# Nanobody substitutions against an acetolactate synthase small subunit

Target, the acetolactate synthase small subunit from Actinomycetes: MVARQLALIKVRTGAGTRGQVIEAVNLFRANIIDVSTESLTIEATGTQEKLEALLRVLEPYGICETVQSGVVALSRGPKGMTNSK

Starting nanobody, numbered sequentially along the chain: QVQLVESGGGLVQAGGSLRLSCAASESLLNIIAMGWFRQAPGPEREFVATIDISDGSTYYRNSVKGRFTISRDNAKNTVYLQMNNMKPEDTAVYYCAAAMYSSSNRYNPAIYWGQGTQVTVSS

Co-folded model of the target and the binder:
Amino acid sequence: MVARQLALIKVRTGAGTRGQVIEAVNLFRANIIDVSTESLTIEATGTQEKLEALLRVLEPYGICETVQSGVVALSRGPKGMTNSK
Amino acid sequence: QVQLVESGGGLVQAGGSLRLSCAASESLLNIIAMGWFRQAPGPEREFVATIDISDGSTYYRNSVKGRFTISRDNAKNTVYLQMNNMKPEDTAVYYCAAAMYSSSNRYNPAIYWGQGTQVTVSS
């Protein structure tokens, strides 16, 4: 099974912590989608385990808000291949 | 206690190649993602490359795409950075980083850093 979920994460950042948050974002292959003087908003996709790990790494900086999608999934390989057209 | 040990840095001519290694003191199975950052003179480390240990997917800073390749060897608990066609602007201290769980913090993963290895590209 392949499964993915999307998360948006708003993280408190100051001048002294913004670089560290960006390092985490890049290491997890996430994207910064909004920047303010006091926060960064991060878009991440992945497995539930990966997104939970990213959230825990970011927690010490201060998470302002998060939203997550439901999980979308397909079976691996050719299972489910049928010609219904 | 997670330890990351970089090796393979040194002096190389422009257009040359180097291969960096980062050995982890714990199994790569405990690592969510592992990657390379670099710091030239100045205050900030910049991202170079990352690999997701679970599925092997990679991601690169645009300026190194096509020249640098990140890879892993699970049996040796080691991640590599192959740097080809090197340029003077690649000169920096290169740091290995890992996002991982540890035996002392099994519920809260953290980012661990190596000591850094100097890479110098001469013209």
């Amino acid at each position: 099974m392949v499964a993915r979920q999307l998360a948006l994460i708003k993280v408190r950042t100051g001048a002294g912590t913004r670089g560290q948050v960006i390092e985490a974002v890049n290491l997890f292959r996430a994207n910064i989608i909004d920047v303010s003087t006091e926060s960064l908003t991060i878009e991440a996709t992945g497995t539930q385990e990966k997104l939970e790990a990213l959230l825990r790494v970011l927690e010490p900086y201060g998470i302002c808000e998060t939203v997550q999608s439901g999980v979308v999934a397909l079976s691996r390989g050719p299972k489910g291949m049928t010609n219904s057209k | 206690q997670v330890q990351l040990v970089e090796s393979g840095g040194g002096l190389v001519q422009a257009g040359g190649s180097l291969r960096l290694s980062c050995a982890a003191s714990e199994s790569l199975l405990n690592i969510i993602a592992m990657g390379w950052f670099r710091q030239a003179p100045g205050p900030e480390r910049e991202f170079v490359a990352t690999i997701d240990i679970s599925d092997g997917s990679t991601y690169y800073r645009n300026s190194v795409k096509g020249r640098f390749t990140i890879s892993r060897d699970n049996a040796k608990n080691t991640v590599y950075l192959q740097m080809n066609n090197m340029k003077p602007e690649d000169t920096a201290v290169y740091y290995c980083a890992a996002a991982m769980y540890s035996s002392s913090n099994r519920y809260n993963p953290a980012i661990y850093w190596g000591q850094g290895t100097q890479v110098t590209v001469s013209s």

Nothing here is measured experimentally: all structures and effects on binding are computational predictions.

## CDR3 and CDR2 at the target's helices

Trial 1 changes the nanobody's isoleucine 111 to glutamate, and predicted binding is greatly impaired relative to the starting design. This CDR3 residue rests against the target's Ala24, Leu27 and Val57 both before and after the substitution. The likely cost is that of holding a charged carboxylate in a nonpolar patch that suits isoleucine.

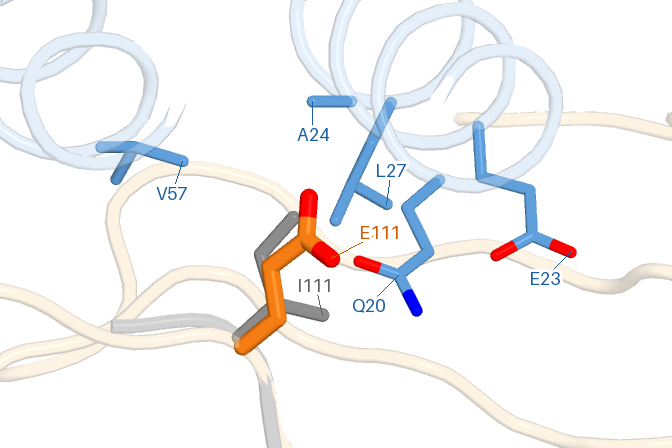
Isoleucine 111 to glutamate near target Gln20, Glu23, Ala24, Leu27 and Val57, with the old side chain gray, the new one orange and target residues blue. Only one of the repeated predictions is pictured each time, with dashes for its possible hydrogen bonds; the text counts only contacts that most of the models share.

Trial 2 combines aspartate 52 to asparagine with asparagine 108 to glycine, and the variant is predicted to fall far short of the best design so far. In CDR2, Asp52 forms a salt bridge with target Lys50, which the neutral asparagine only grazes. In CDR3, Gly108 gains a backbone hydrogen bond to target Arg56 while Tyr107 loses its own, and other contacts shift. The lost charge pair is a plausible cause, though neither substitution is isolated.

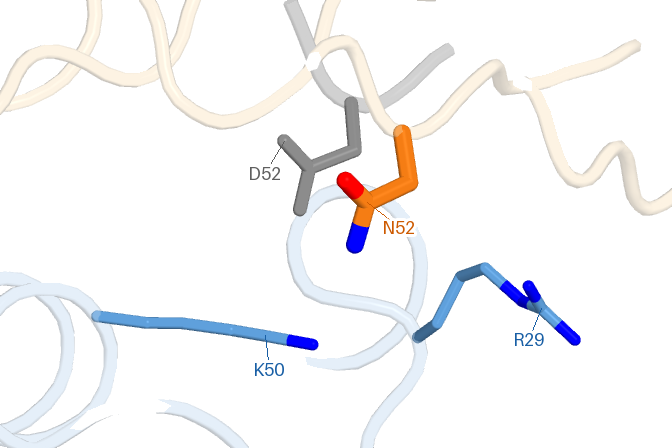
Aspartate 52 to asparagine, with target Arg29 and Lys50.

In trial 3, the tyrosine 107 to phenylalanine variant behaves in the model much like the best design so far. Both residues hydrogen-bond to target Arg56 through the CDR3 backbone, so the tyrosine hydroxyl appears dispensable. The substitution is not kept.

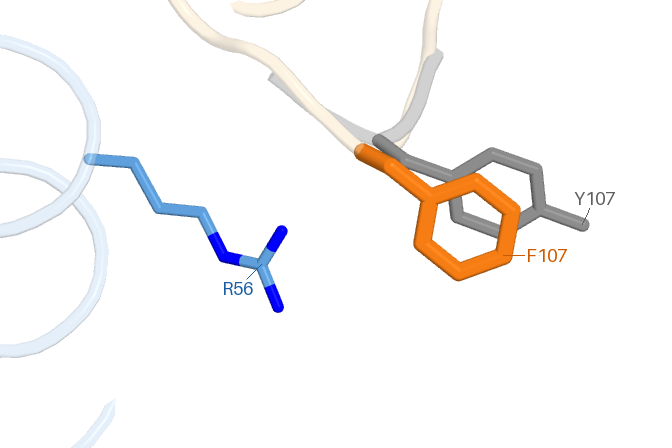
Tyrosine 107 to phenylalanine, with target Arg56.

Trial 4 changes proline 109 to arginine, and predicted binding is weaker than for the best design so far. Pro109 lies against the target's helical Ala53, Arg56 and Val57. Arginine finds no lasting contact, and the bond from Tyr107 to Arg56 also disappears. A long, positive side chain probably fits poorly on this largely nonpolar spot beside a target arginine.

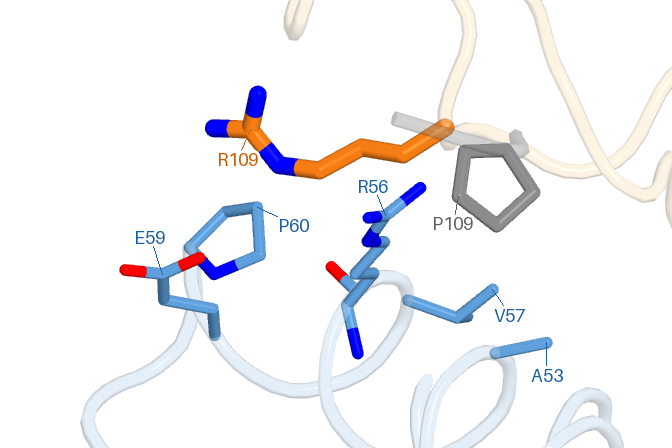
Proline 109 to arginine, with target Ala53, Arg56, Val57, Glu59 and Pro60.

## Around target Leu27

Trial 5 pairs threonine 50 to valine with alanine 99 to leucine, and computed binding is severely impaired. Thr50 in CDR2 hydrogen-bonds to the backbone of target Leu27 and packs against Leu27 and Arg29, while Ala99 in CDR3 touches target Phe28. The variant has no reliably modelled placement. Valine lacks threonine's hydroxyl and leucine needs more room than alanine, so either could be responsible.

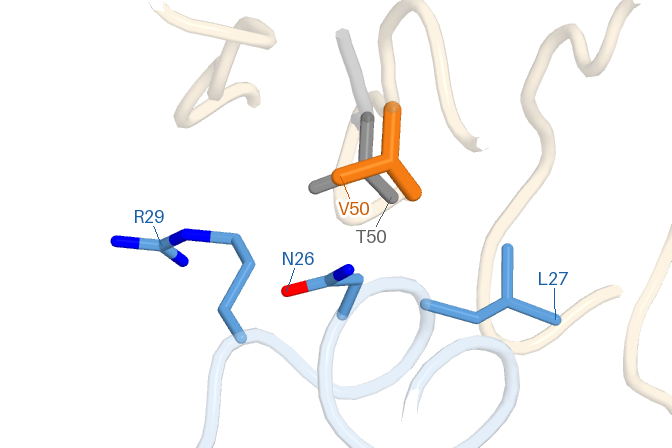
Threonine 50 to valine, with target Asn26, Leu27 and Arg29.

With proline 109 to valine and isoleucine 111 to phenylalanine in place, the trial 6 binder is predicted to underperform the best design so far. Val109 keeps proline's partners. Phe111 still meets target Ala24 and Leu27 but trades Val57 for Glu23, and the nanobody's Tyr101 gains contact with target Glu49. Nonpolar character alone seems insufficient here: the aromatic ring may fit less well, or the loop may miss proline's rigidity.

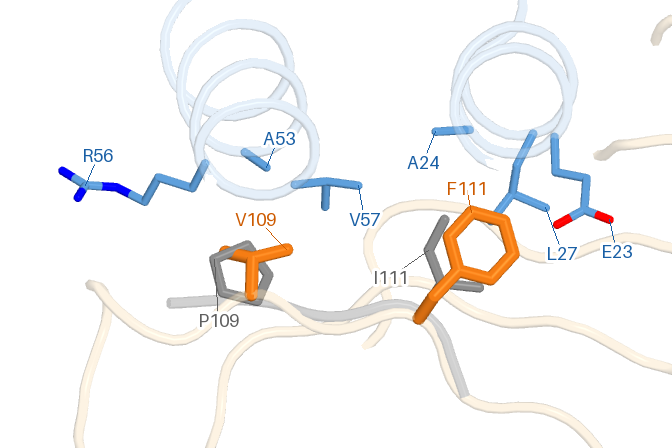
Isoleucine 111 to phenylalanine and proline 109 to valine, with target Glu23, Ala24, Leu27, Ala53, Arg56 and Val57.

## CDR2 and its neighbors on the target

In trial 7, the variant with aspartate 52 to lysine and serine 57 to arginine is predicted to be a badly compromised binder. The original residues form a salt bridge with target Lys50 and a hydrogen bond with target Arg29, respectively. Both replacements bring positive charge toward positive partners, and repulsion may be why the model cannot place the variant with confidence.

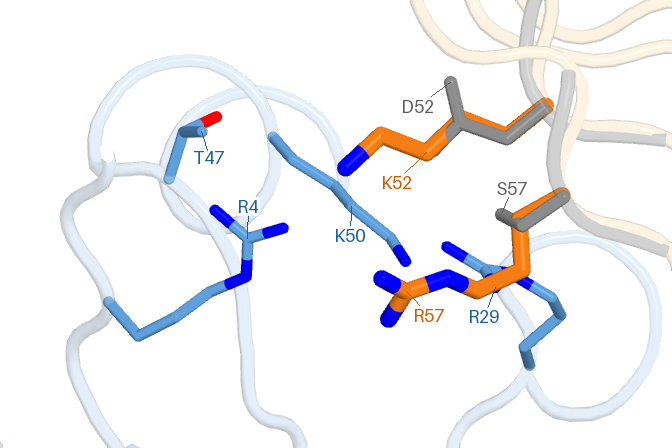
Aspartate 52 to lysine and serine 57 to arginine, overlaid on the earlier design's pose, with target Arg4, Arg29, Thr47 and Lys50.

With aspartate 55 to methionine in trial 8, predicted binding is about the same as for the best design so far. The salt bridge to Arg4, on a target strand, gives way to a glancing contact, while the nanobody's Asn108 gains a hydrogen bond to target Arg56. The bridge may contribute little, or the new bond may offset its loss. Asp55 is retained.

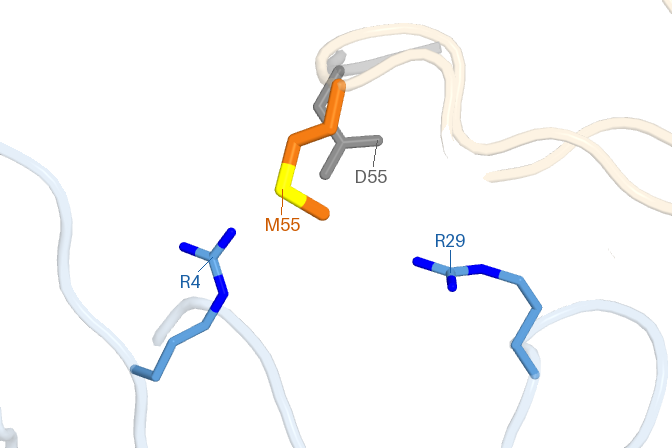
Aspartate 55 to methionine, with target Arg4 and Arg29.

Trial 9 changes threonine 50 to leucine alone, and predicted binding is greatly impaired. No dependable bound arrangement emerges. Leucine is bulkier than threonine and, like the valine in trial 5, has no hydroxyl to offer the backbone of target Leu27. The shared deficit suggests that this hydrogen bond helps seat the nanobody.

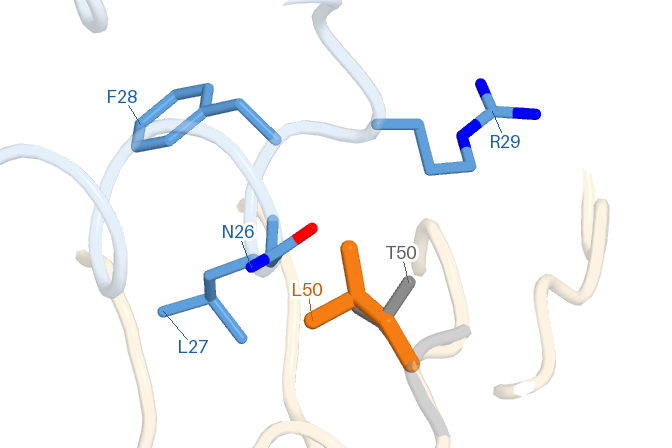
Threonine 50 to leucine, overlaid on the earlier design's pose, with target Asn26, Leu27, Phe28 and Arg29.

With aspartate 52 to tryptophan and aspartate 55 to glutamine, the trial 10 binder is predicted to trail the best design so far by a wide margin. Its placement is uncertain, and neither new residue can form the former salt bridges to target Lys50 and Arg4. Because position 55 tolerates a neutral residue in trial 8, suspicion falls mainly on the large, uncharged ring at 52.

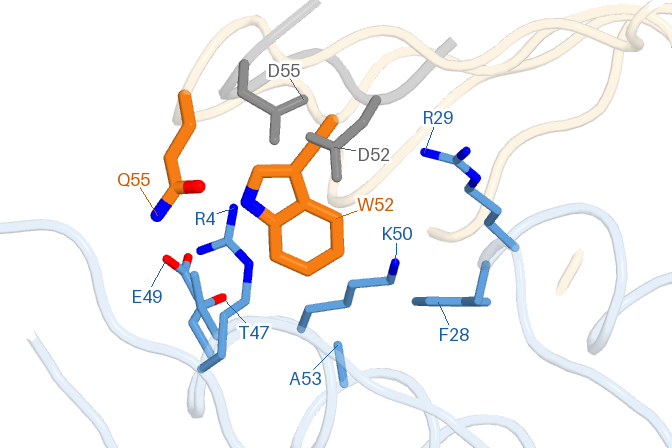
Aspartate 52 to tryptophan and aspartate 55 to glutamine, with target Arg4, Phe28, Arg29, Thr47, Glu49, Lys50 and Ala53.

In trial 11, the variant with threonine 50 to leucine and asparagine 108 to tyrosine behaves in the model as a heavily compromised binder. Again there is no trustworthy complex. Leucine at 50 does as much by itself, so little can be learned about tyrosine at 108, where asparagine only brushes target Arg56.

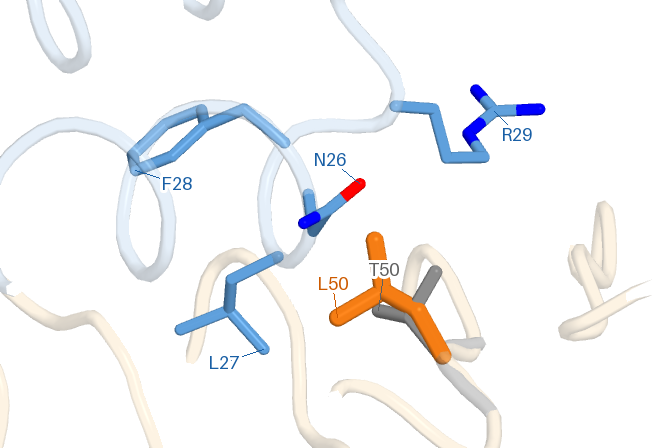
Threonine 50 to leucine, overlaid on the earlier design's pose, with target Asn26, Leu27, Phe28 and Arg29.

Trial 12 changes aspartate 52 to lysine alone, and predicted binding is far weaker than for the best design so far. The salt-bridge partner of target Lys50 becomes a like charge, and the model finds no convincing placement. This substitution is thus enough to account for trial 7. Every variant lacking Asp52 fares poorly, consistent with a need for negative charge here.

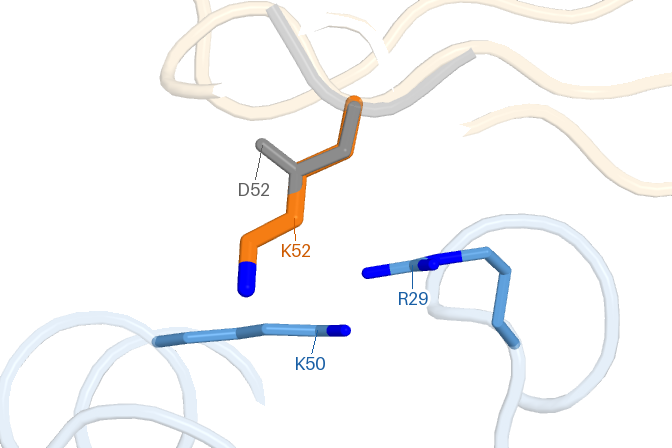
Aspartate 52 to lysine, overlaid on the earlier design's pose, with target Arg29 and Lys50.

## CDR1 and the surrounding loops

Trial 13 changes glycine 35 to isoleucine, and computed binding is severely impaired. Gly35 in CDR1 makes only marginal contact with target Leu27, and the variant cannot be positioned reliably. Glycine may be valuable for the space it leaves, which a branched side chain would take from Leu27 or from neighboring nanobody residues.

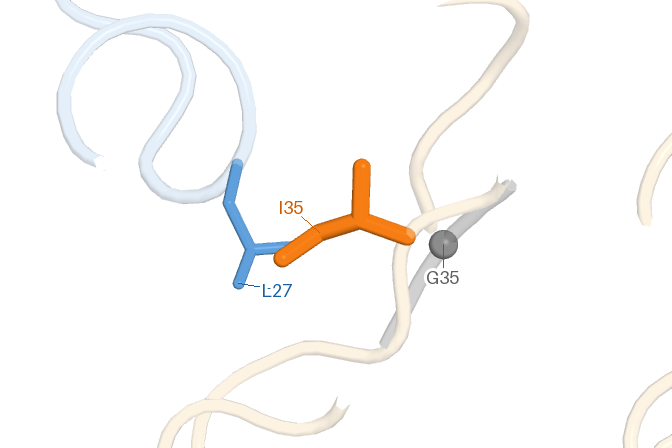
Glycine 35 to isoleucine, overlaid on the earlier design's pose, with target Leu27.

With serine 57 to glycine and asparagine 108 to arginine, the trial 14 binder is predicted to outperform the best design so far. Arg108 reaches well beyond asparagine, forming a salt bridge with target Glu59, packing against Pro60 and hydrogen-bonding to the backbone of Arg56, despite the nearby like charge. Tyr107 loses its bond to Arg56. In CDR2, Gly57 gives up serine's hydrogen bond to target Arg29, but Asp55 gains a salt bridge to it. Either rearrangement could supply the gain, and both substitutions are carried forward.

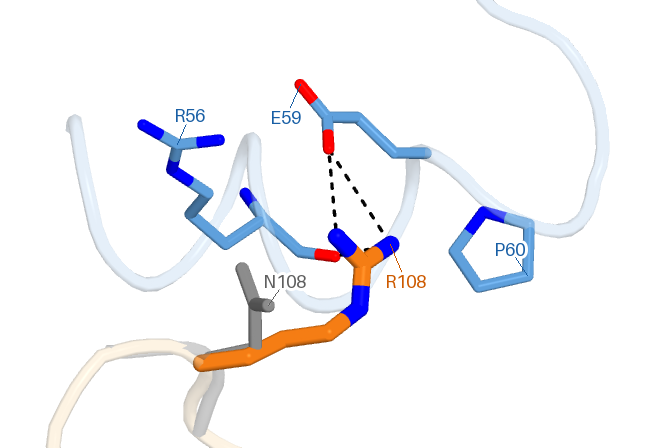
Asparagine 108 to arginine, with target Arg56, Glu59 and Pro60.

In trial 15, the variant with glycine 35 to valine and alanine 99 to valine is predicted to bind far less well than the new best design so far. The model gives no credible placement. Both substitutions add branched bulk, one facing target Leu27 and the other Phe28. As in trials 5 and 13, crowding is a reasonable explanation, although position 99 is never changed alone.

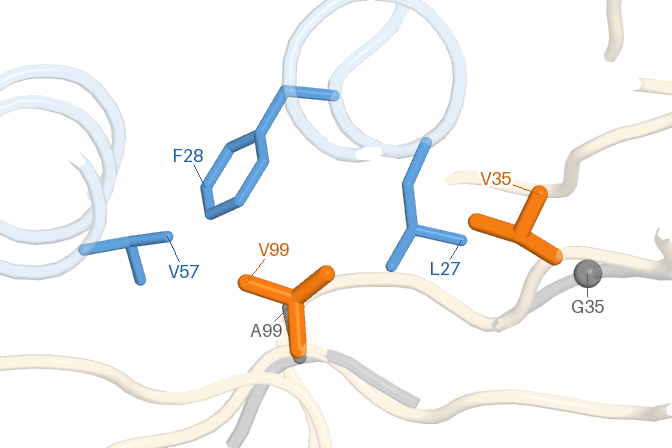
Alanine 99 to valine and glycine 35 to valine, overlaid on the earlier design's pose, with target Leu27, Phe28 and Val57.

With alanine 33 to valine in trial 16, predicted binding is stronger than for the best design so far. Ala33 in CDR1 touches target Leu27, whereas valine reaches both Leu27 and Phe28, and the nanobody's Ala97 now meets Leu27 too. Ile32 loses contact with Phe28, and Thr50 and Asp52 lose contacts with target Arg29. This position apparently has room for a little more nonpolar bulk, and Val33 is carried forward.

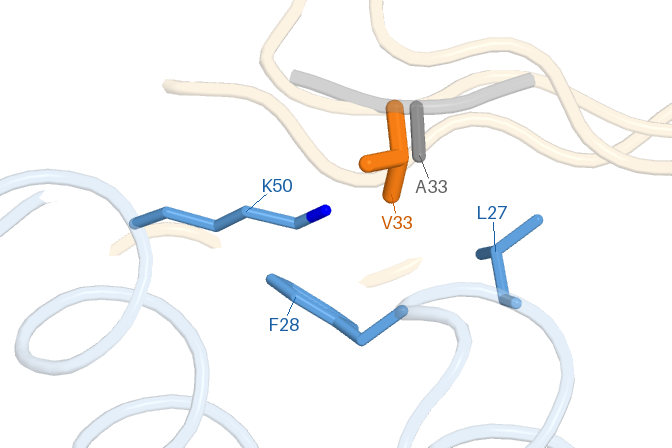
Alanine 33 to valine, with target Leu27, Phe28 and Lys50.

## The margins of the interface

Trial 17 combines leucine 29 to serine with alanine 110 to serine, and predicted binding is essentially unchanged. The nanobody's position 29, in CDR1, has no persistent target contact with either residue, and position 110, in CDR3, only skims target Val57. Both seem peripheral enough to accept a small polar side chain. Neither substitution is kept.

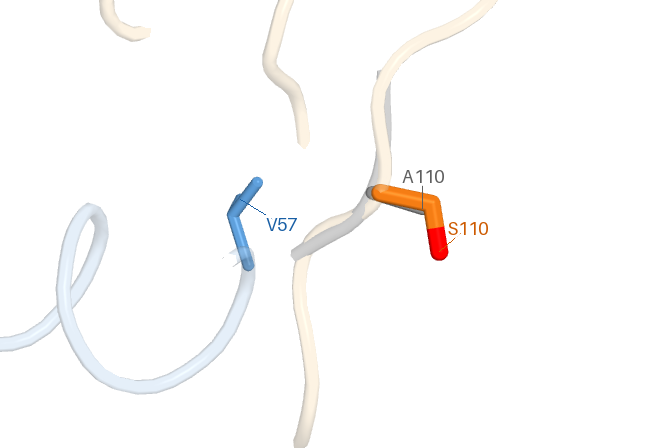
Alanine 110 to serine, with target Val57.

With methionine 100 to glycine and alanine 110 to lysine, the trial 18 binder is predicted to surpass the best design so far. Position 100 makes no sustained target contact before or after, and Lys110 grazes target Val57 just as alanine does. Elsewhere, the nanobody's Ile32 gains contact with target Glu49. The contacts do not clearly explain the gain. Both substitutions are kept.

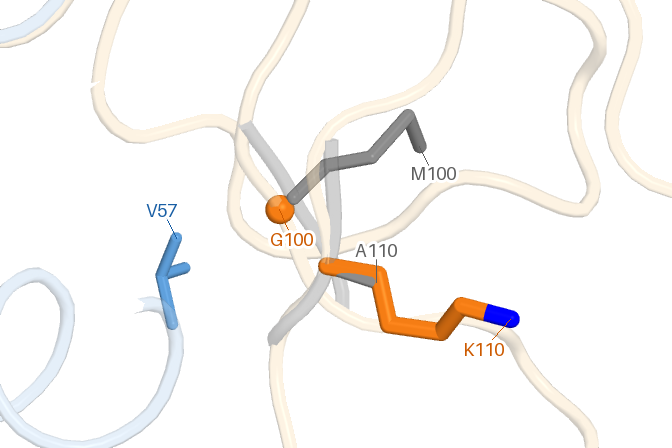
Alanine 110 to lysine and methionine 100 to glycine, with target Val57.

## The resulting complex

The best design overall comes from trial 18 and carries Val33, Gly57, Gly100, Arg108 and Lys110. It is predicted to bind far better than the starting nanobody, with a confidently modelled interface. In this model Tyr107 again bonds to target Arg56, and the Arg108 contacts of trial 14 are not among the main interactions, so their importance remains uncertain.

Final nanobody: QVQLVESGGGLVQAGGSLRLSCAASESLLNIIVMGWFRQAPGPEREFVATIDISDGGTYYRNSVKGRFTISRDNAKNTVYLQMNNMKPEDTAVYYCAAAGYSSSNRYRPKIYWGQGTQVTVSS

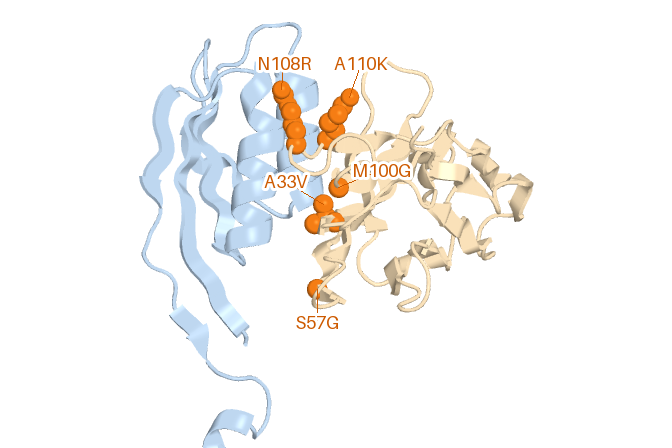
The whole final complex, with the target pale blue, the nanobody pale orange and the side chains that differ from the start as orange spheres.

## What the target wants from a binder

The predictions favor a close nonpolar fit around the target's helical Leu27 and Phe28. On the nanobody, valine suits position 33, while Gly35 and Ala99 are best left small. Ile111 covers target Ala24, Leu27 and Val57, and Pro109 covers Ala53, Arg56 and Val57. The framework, untested here, completes the modelled surface: Phe37, Phe47 and Trp113 pack along target Glu23, Asn26 and Leu27, and Arg45 pairs with Glu23.

In CDR2, the predictions favor threonine at 50, bonding to the backbone of target Leu27, and aspartate at 52, opposite target Lys50. Nanobody positions 29, 55, 107 and 110 appear more permissive. Gly57 with Arg108, and Gly100 with Lys110, are supported only as pairs.

The predictions argue against negative charge at 111, arginine at 109, branched bulk at 35, loss of the hydroxyl at 50, and loss or reversal of the charge at 52.